Client: The target is the KH-like domain of GTPase Der from Levilactobacillus brevis: KRVQSATLNDVVMDAIALNPTPSDNGKRLRVYYATQVAIAPPTFVVFVNDPKMMHFSYERFLENQIREHFDFEGTPIHLIERARK

The starting nanobody is: EVQLVESGGGVVQPGRSLRLSCAASGFLIGLKRMHWVRQAPGKGLEWIGNIHADGSILYNPSLKSLVTISRDDSTNTLYLQMNSLRAEDTAIYYCARIDYDYETGDVFVYWGKGTLVTVSS

Predicted structure:
Amino acid sequence: KRVQSATLNDVVMDAIALNPTPSDNGKRLRVYYATQVAIAPPTFVVFVNDPKMMHFSYERFLENQIREHFDFEGTPIHLIERARK
Amino acid sequence: EVQLVESGGGVVQPGRSLRLSCAASGFLIGLKRMHWVRQAPGKGLEWIGNIHADGSILYNPSLKSLVTISRDDSTNTLYLQMNSLRAEDTAIYYCARIDYDYETGDVFVYWGKGTLVTVSS
Repeated sequence: KRVQSATLNDVVMDAIALNPTPSDNGKRLRVYYATQVAIAPPTFVVFVNDPKMMHFSYERFLENQIREHFDFEGTPIHLIERARK
Repeated sequence: EVQLVESGGGVVQPGRSLRLSCAASGFLIGLKRMHWVRQAPGKGLEWIGNIHADGSILYNPSLKSLVTISRDDSTNTLYLQMNSLRAEDTAIYYCARIDYDYETGDVFVYWGKGTLVTVSS
């Protein structure tokens, strides 16, 4: 199952708006956009300013938002962080 | 100036229906993705759903059977119809406009004042 990129980004942006990304020493994890790169298993790349700032708990939050909104219940999904240049 | 004002809340008995309104000013509601969000006492924010500029609607799957979002562009008003209300639906209900800056990753939320819905037997 492949989701539309525009809808994926709406879900991710809305999740961030309601549960702000982690910050550390005045630096905030910023998510610029997301895209789906595989379907079996569903795999999503989020482009961020600093992948090392993606805490486990926040990554799980985003995974759960994607799983719930696109009806991947019971399906393992993968979230990968990449720096945007 | 962007302003959002919710109305229609109140005390209602379980099993009843309620329609909330969100009057927008300072922008055209039909040109923005608009959201309904609620916050139950002592809980975090729960996203209910949104309506896109093109009229397409996305709902929180856990609430999908209970709510209907609509918009009237001629009155610049967003609506939330809630059915079969239960005590757990007691919350402050907000409409929101979420703006996102793709270049910086910044997120801005314009909140309404909220309208309280209390479901009580």

Consultant: All structures and binding effects here are computed predictions, and none has been tested by experiment.

Client: Numbering sequentially along each chain, the first trial changes the nanobody by p.Arg33Glu + p.Tyr100Ile + p.Glu103Asp. What happens?

Consultant: The starting design has no reliable placement on the target, so Arg33 in CDR1 and Tyr100 and Glu103 in CDR3 have no assignable partners. Computed binding goes down. The mutant's placement is also uncertain, so contacts cannot explain why.

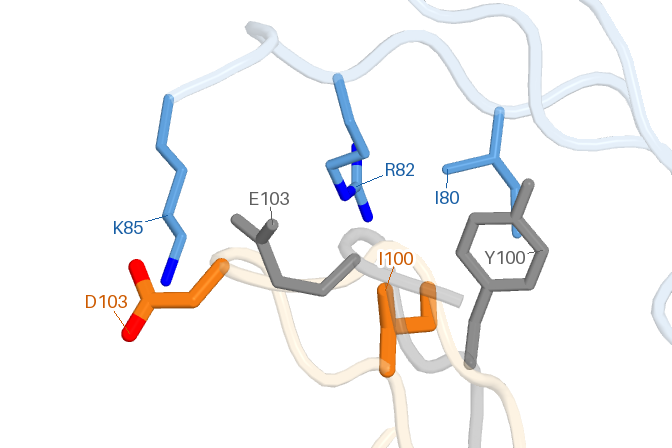
The old binder is overlaid on the new pose at p.Tyr100Ile + p.Glu103Asp, with old side chains gray, new ones orange, and target Ile80, Arg82 and Lys85 blue. Each close-up shows one of several predicted models, with close polar atoms joined by dashes; only those that persist from model to model count as bonds in the text.

Client: What about p.Arg33Tyr + p.Tyr100Ile + p.Gly105Tyr?

Consultant: Gly105, also in CDR3, likewise has no known partner. This combination is expected to hurt, and again there is no dependable pose to interpret.

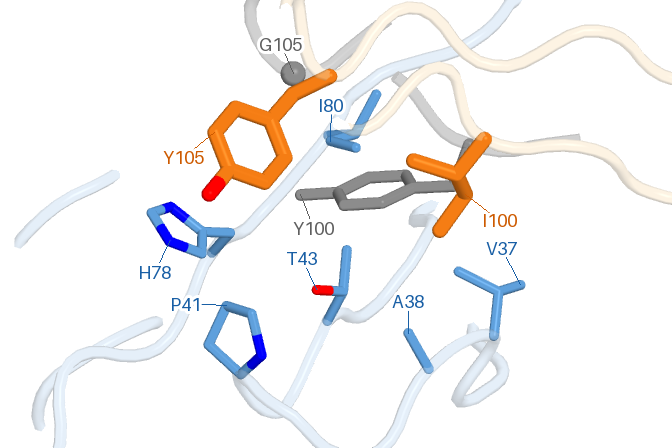
The old binder is overlaid on the new pose at p.Tyr100Ile + p.Gly105Tyr, with target Val37, Ala38, Pro41, Thr43, His78 and Ile80.

Client: And p.Ile98His alone?

Consultant: The contacts of Ile98 in CDR3 are undefined too. Computed binding drops, with no settled geometry to suggest a cause. The starting design remains the parent sequence.

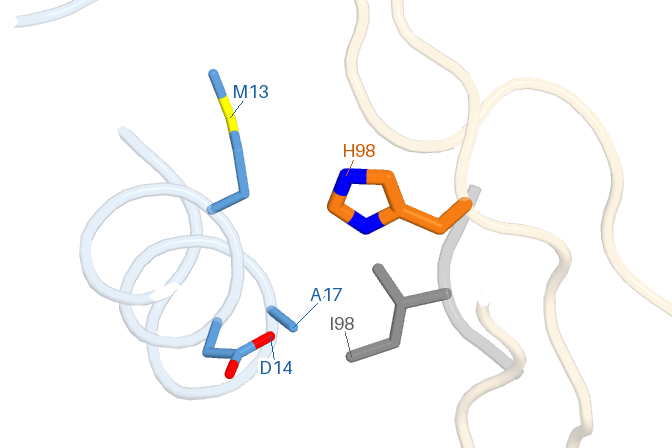
The mutation p.Ile98His is shown with target Met13, Asp14 and Ala17.

Client: What does p.Leu58Arg do?

Consultant: Leu58 sits in CDR2, with no established contacts. The modelled interface improves, and the mutation is kept. A credible pose emerges, in which Arg58 lies against target Val11 and forms a salt bridge with target Asp14. A long, positive side chain probably anchors the nanobody on this acidic helix.

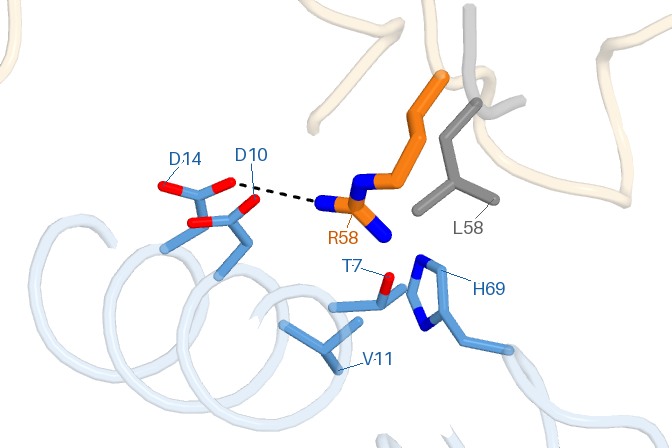
The mutation p.Leu58Arg is shown with target Thr7, Asp10, Val11, Asp14 and His69.

Client: How does p.Arg33Lys + p.Arg58Leu + p.Phe108Glu compare with that new parent sequence?

Consultant: Binder Arg33 forms salt bridges with target Asp10 and Asp14, Arg58 has the contacts just described, and Phe108 in CDR3 has no consistent partner. Computed binding probably goes down, so the set is dropped. The pose becomes uncertain again. Losing Arg58 is a plausible cause, though this trial does not separate the three mutations.

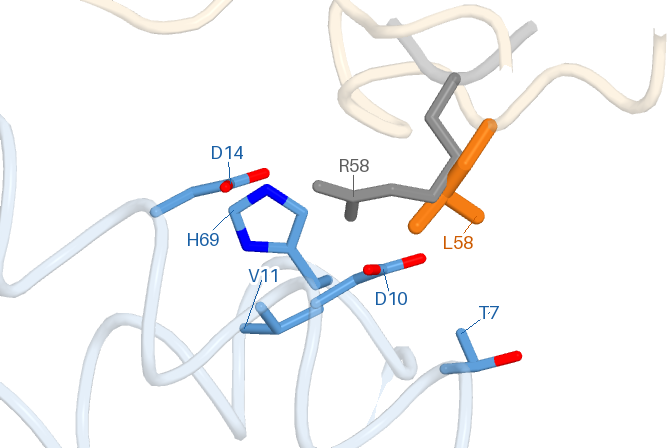
The mutation p.Arg58Leu is shown with target Thr7, Asp10, Val11, Asp14 and His69.

Client: What about p.Tyr100Ser?

Consultant: Binder Tyr100 rests against target Met13 and hydrogen-bonds to the backbone of target Val31. The modelled interface deteriorates, and no clear pose remains. Serine keeps a hydroxyl but is presumably too short to reach that backbone or cover the methionine.

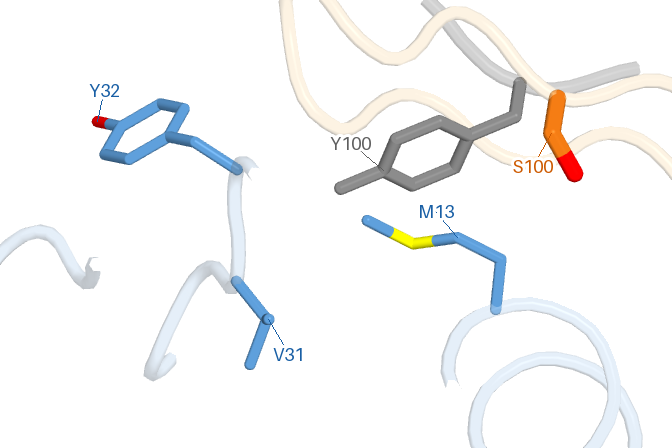
The mutation p.Tyr100Ser is shown with target Met13, Val31 and Tyr32.

Client: And p.Arg33Lys by itself?

Consultant: Arg33 pairs with target Asp10 and Asp14. The swap is expected to help and joins the parent sequence. Lys33 keeps both salt bridges, while target Asp10 gains a hydrogen bond from binder Asn50 and a salt bridge from binder Arg58. Lysine's smaller charged tip may leave these neighbours more room.

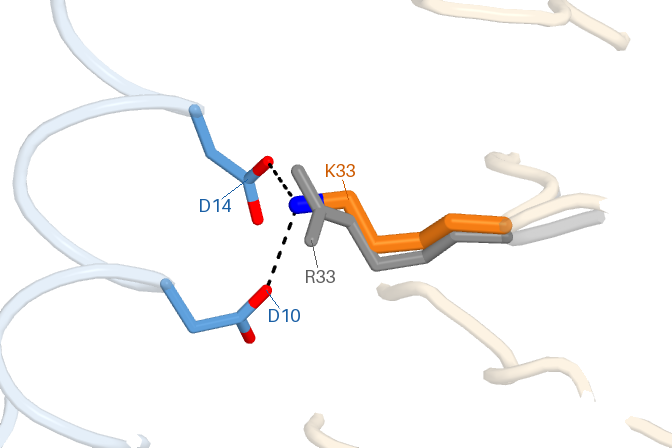
The mutation p.Arg33Lys is shown with target Asp10 and Asp14.

Client: What happens with p.His52Phe + p.Tyr100Leu + p.Thr104Asp?

Consultant: His52 in CDR2 touches and hydrogen-bonds to target Asp10, Tyr100 meets target Met13 and Val31, and the backbone of Thr104 in CDR3 bonds to target Arg30. Computed binding goes down sharply, and the placement becomes unreliable. Phenylalanine and leucine cannot make the side-chain hydrogen bonds they replace, which may matter, but no single mutation can be blamed.

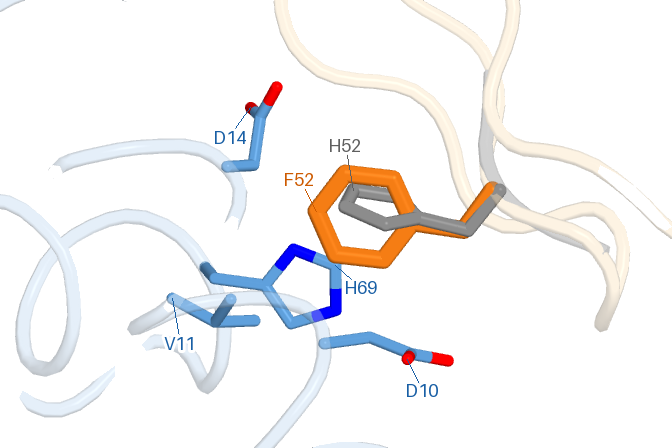
The old binder is overlaid on the new pose at p.His52Phe, with target Asp10, Val11, Asp14 and His69.

Client: How does p.Ile98Val fare?

Consultant: Binder Ile98 sits against target Ala17. The modelled interface deteriorates greatly. Val98 still touches Ala17, and binder His35 and Tyr100 gain contacts with target Asp14 and Ile16 respectively, but Thr104 loses its backbone bond to target Arg30. The shorter side chain may shift CDR3, although the contacts hardly explain so large a loss.

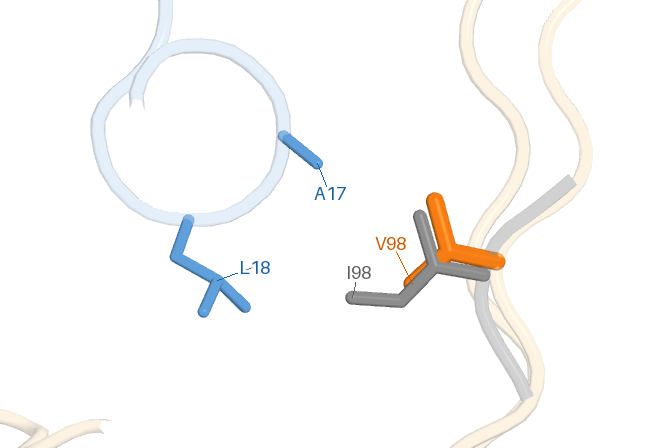
The mutation p.Ile98Val is shown with target Ala17 and Leu18.

Client: And p.Asn50His?

Consultant: Asn50 in CDR2 hydrogen-bonds to target Asp10 and Asp14. The mutation is expected to hurt. His50 keeps the bond to Asp14 but merely touches Asp10. Binder Arg58 gains contact with target His69 yet loses its bond to the Asp10 backbone, while binder Val37 and His52 lose packing against target Leu18 and Asp10 respectively. The bulkier ring probably disturbs a closely fitted polar network.

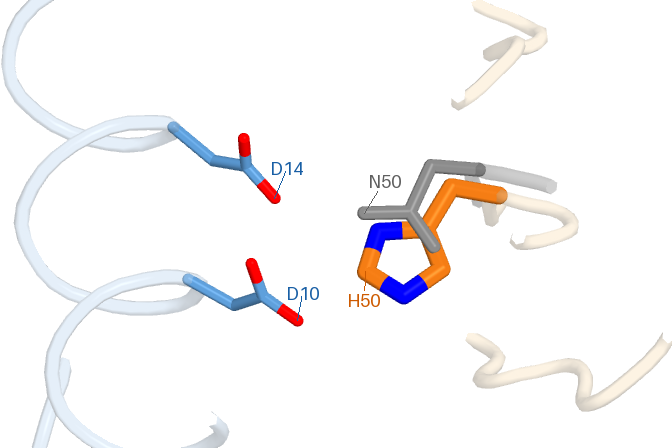
The mutation p.Asn50His is shown with target Asp10 and Asp14.

Client: What about p.Leu28Ser + p.Ala53Pro + p.Val107Ile?

Consultant: Leu28 in CDR1 and Ala53 in CDR2 make no lasting target contact, while Val107 in CDR3 touches target Ala17. Computed binding goes up, and all three enter the parent sequence. Ile107 reaches target Ile16 as well as Ala17, Ser28 and Pro53 still lack steady partners, and binder His52 loses its packing against target Asp10. Wider hydrophobic coverage could explain the gain, but the share of each mutation is unknown.

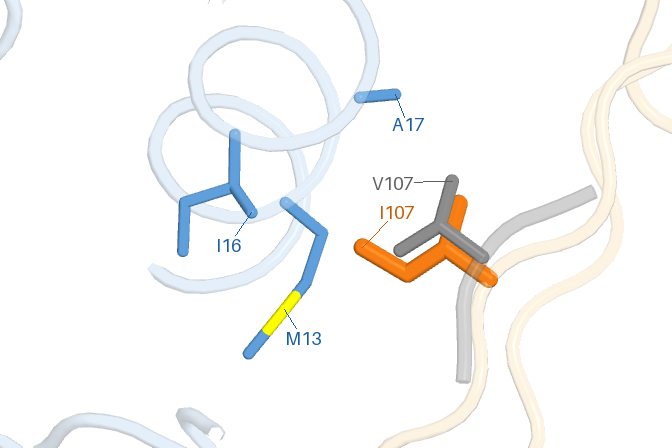
The mutation p.Val107Ile is shown with target Met13, Ile16 and Ala17.

Client: What does p.Arg58Leu do on its own?

Consultant: By now binder Arg58 forms salt bridges with target Asp10 and Asp14, lies against Asp10 and Val11, and hydrogen-bonds to His69 and the Asp10 backbone. Computed binding falls steeply. Leu58 only grazes target Thr7, Val11 and His69. Binder Asn50 loses its bond to Asp10, although His52 regains packing there. This position apparently needs arginine's charge and reach.

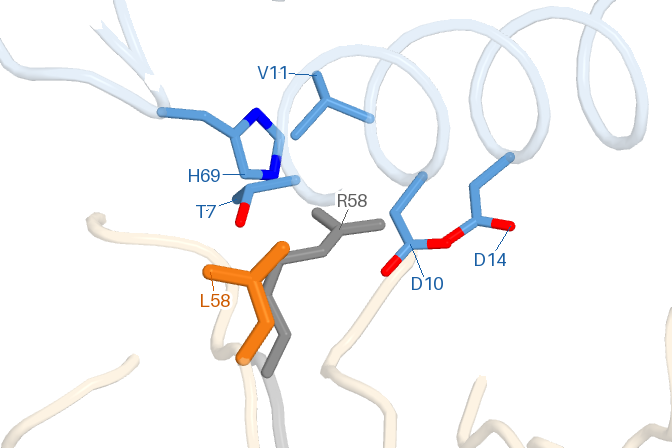
The mutation p.Arg58Leu is shown with target Thr7, Asp10, Val11, Asp14 and His69.

Client: How about p.Ile29Leu + p.Ile57Thr + p.Tyr100His?

Consultant: Ile29 in CDR1 and Ile57 in CDR2 have no regular partners. Tyr100 leans on target Met13 and Tyr32 and bonds to the backbones of Val31 and Tyr32. Computed binding is about unchanged, so the parent sequence stays. His100 keeps these contacts except the bond to Tyr32, Leu29 and Thr57 pick up none, and binder Trp47 now touches target Asp14. Histidine seems an adequate substitute.

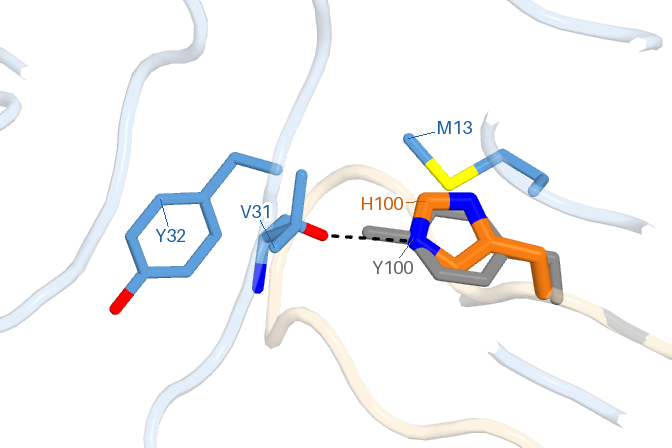
The mutation p.Tyr100His from this combination is shown with target Met13, Val31 and Tyr32.

Client: And p.Tyr100His without the other two?

Consultant: Tyr100 starts with the same contacts, and the modelled interface holds roughly level, so tyrosine stays. His100 retains target Met13 and the Val31 bond but loses Tyr32. Binder His52 and Tyr102 gain packing against target Asp10 and Asn9 respectively. Given the serine result, a ring that can donate a hydrogen bond is probably what counts.

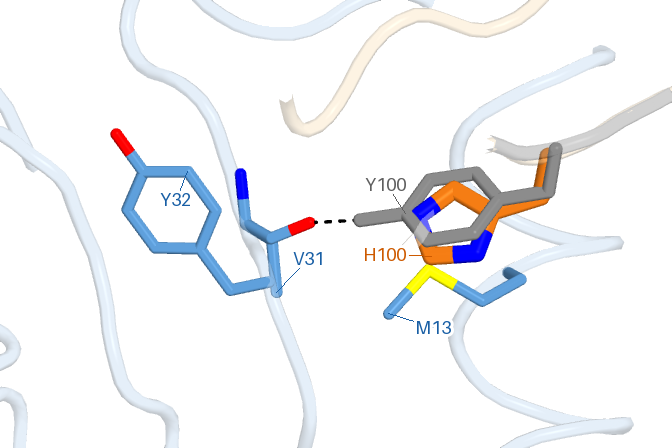
The single mutation p.Tyr100His is shown with target Met13, Val31 and Tyr32.

Client: What happens with p.Thr104Trp?

Consultant: Binder Thr104 bonds through its backbone to target Arg30. The mutation is expected to hurt. Trp104 keeps that bond and binder Trp47 gains contact with target Asp14, so the contacts leave the decline unexplained. The large ring finds no partner of its own.

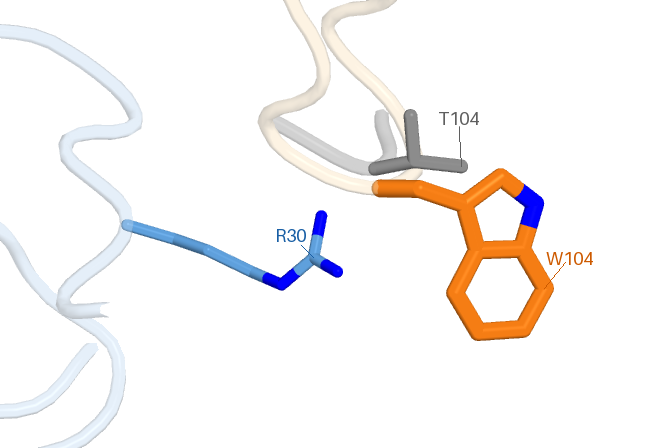
The mutation p.Thr104Trp is shown with target Arg30.

Client: Which design comes out best overall?

Consultant: The one carrying p.Leu28Ser + p.Arg33Lys + p.Ala53Pro + p.Leu58Arg + p.Val107Ile. Its predicted binding is far better than the starting design's, with moderate confidence in the modelled interface. Its sequence is: EVQLVESGGGVVQPGRSLRLSCAASGFSIGLKKMHWVRQAPGKGLEWIGNIHPDGSIRYNPSLKSLVTISRDDSTNTLYLQMNSLRAEDTAIYYCARIDYDYETGDIFVYWGKGTLVTVSS

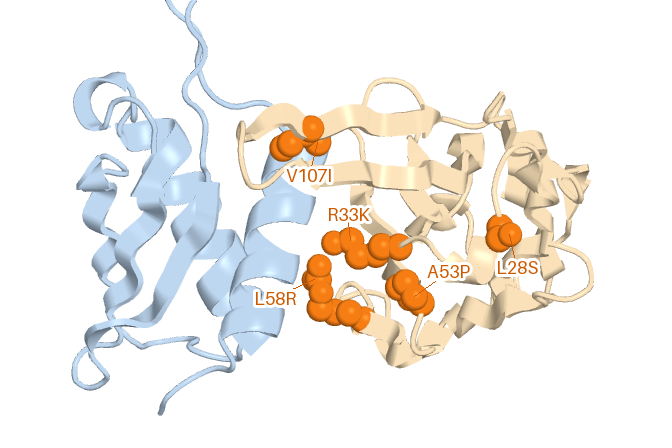
The whole final complex is shown with the target pale blue, the binder pale orange, and side chains that differ from the start as orange spheres.

Client: So what does this target want from a binder?

Consultant: The predictions favor positive charges and hydrogen-bond donors around target Asp10 and Asp14. On the binder, that means arginine at 58, lysine over arginine at 33, and compact asparagine at 50, with His52 adding a hydrogen bond.

They also favor hydrophobic cover further along that helix. Binder Ile98 meets target Ala17, Ile107 spans Ile16 and Ala17, and framework Val37, Trp47 and Trp111 gather around target Leu18. Binder position 100 suits tyrosine or histidine, which can cover target Met13 while bonding to the Val31 backbone.

Elsewhere in the model, the backbone of binder residues 102 to 104 holds target Arg84 and Arg30, binder Asp106 pairs with Arg30, and framework Pro61 rests on target Glu68 and His69. The predictions argue most strongly against leucine at binder position 58 and valine at 98, and also against serine at 100, histidine at 50 and tryptophan at 104.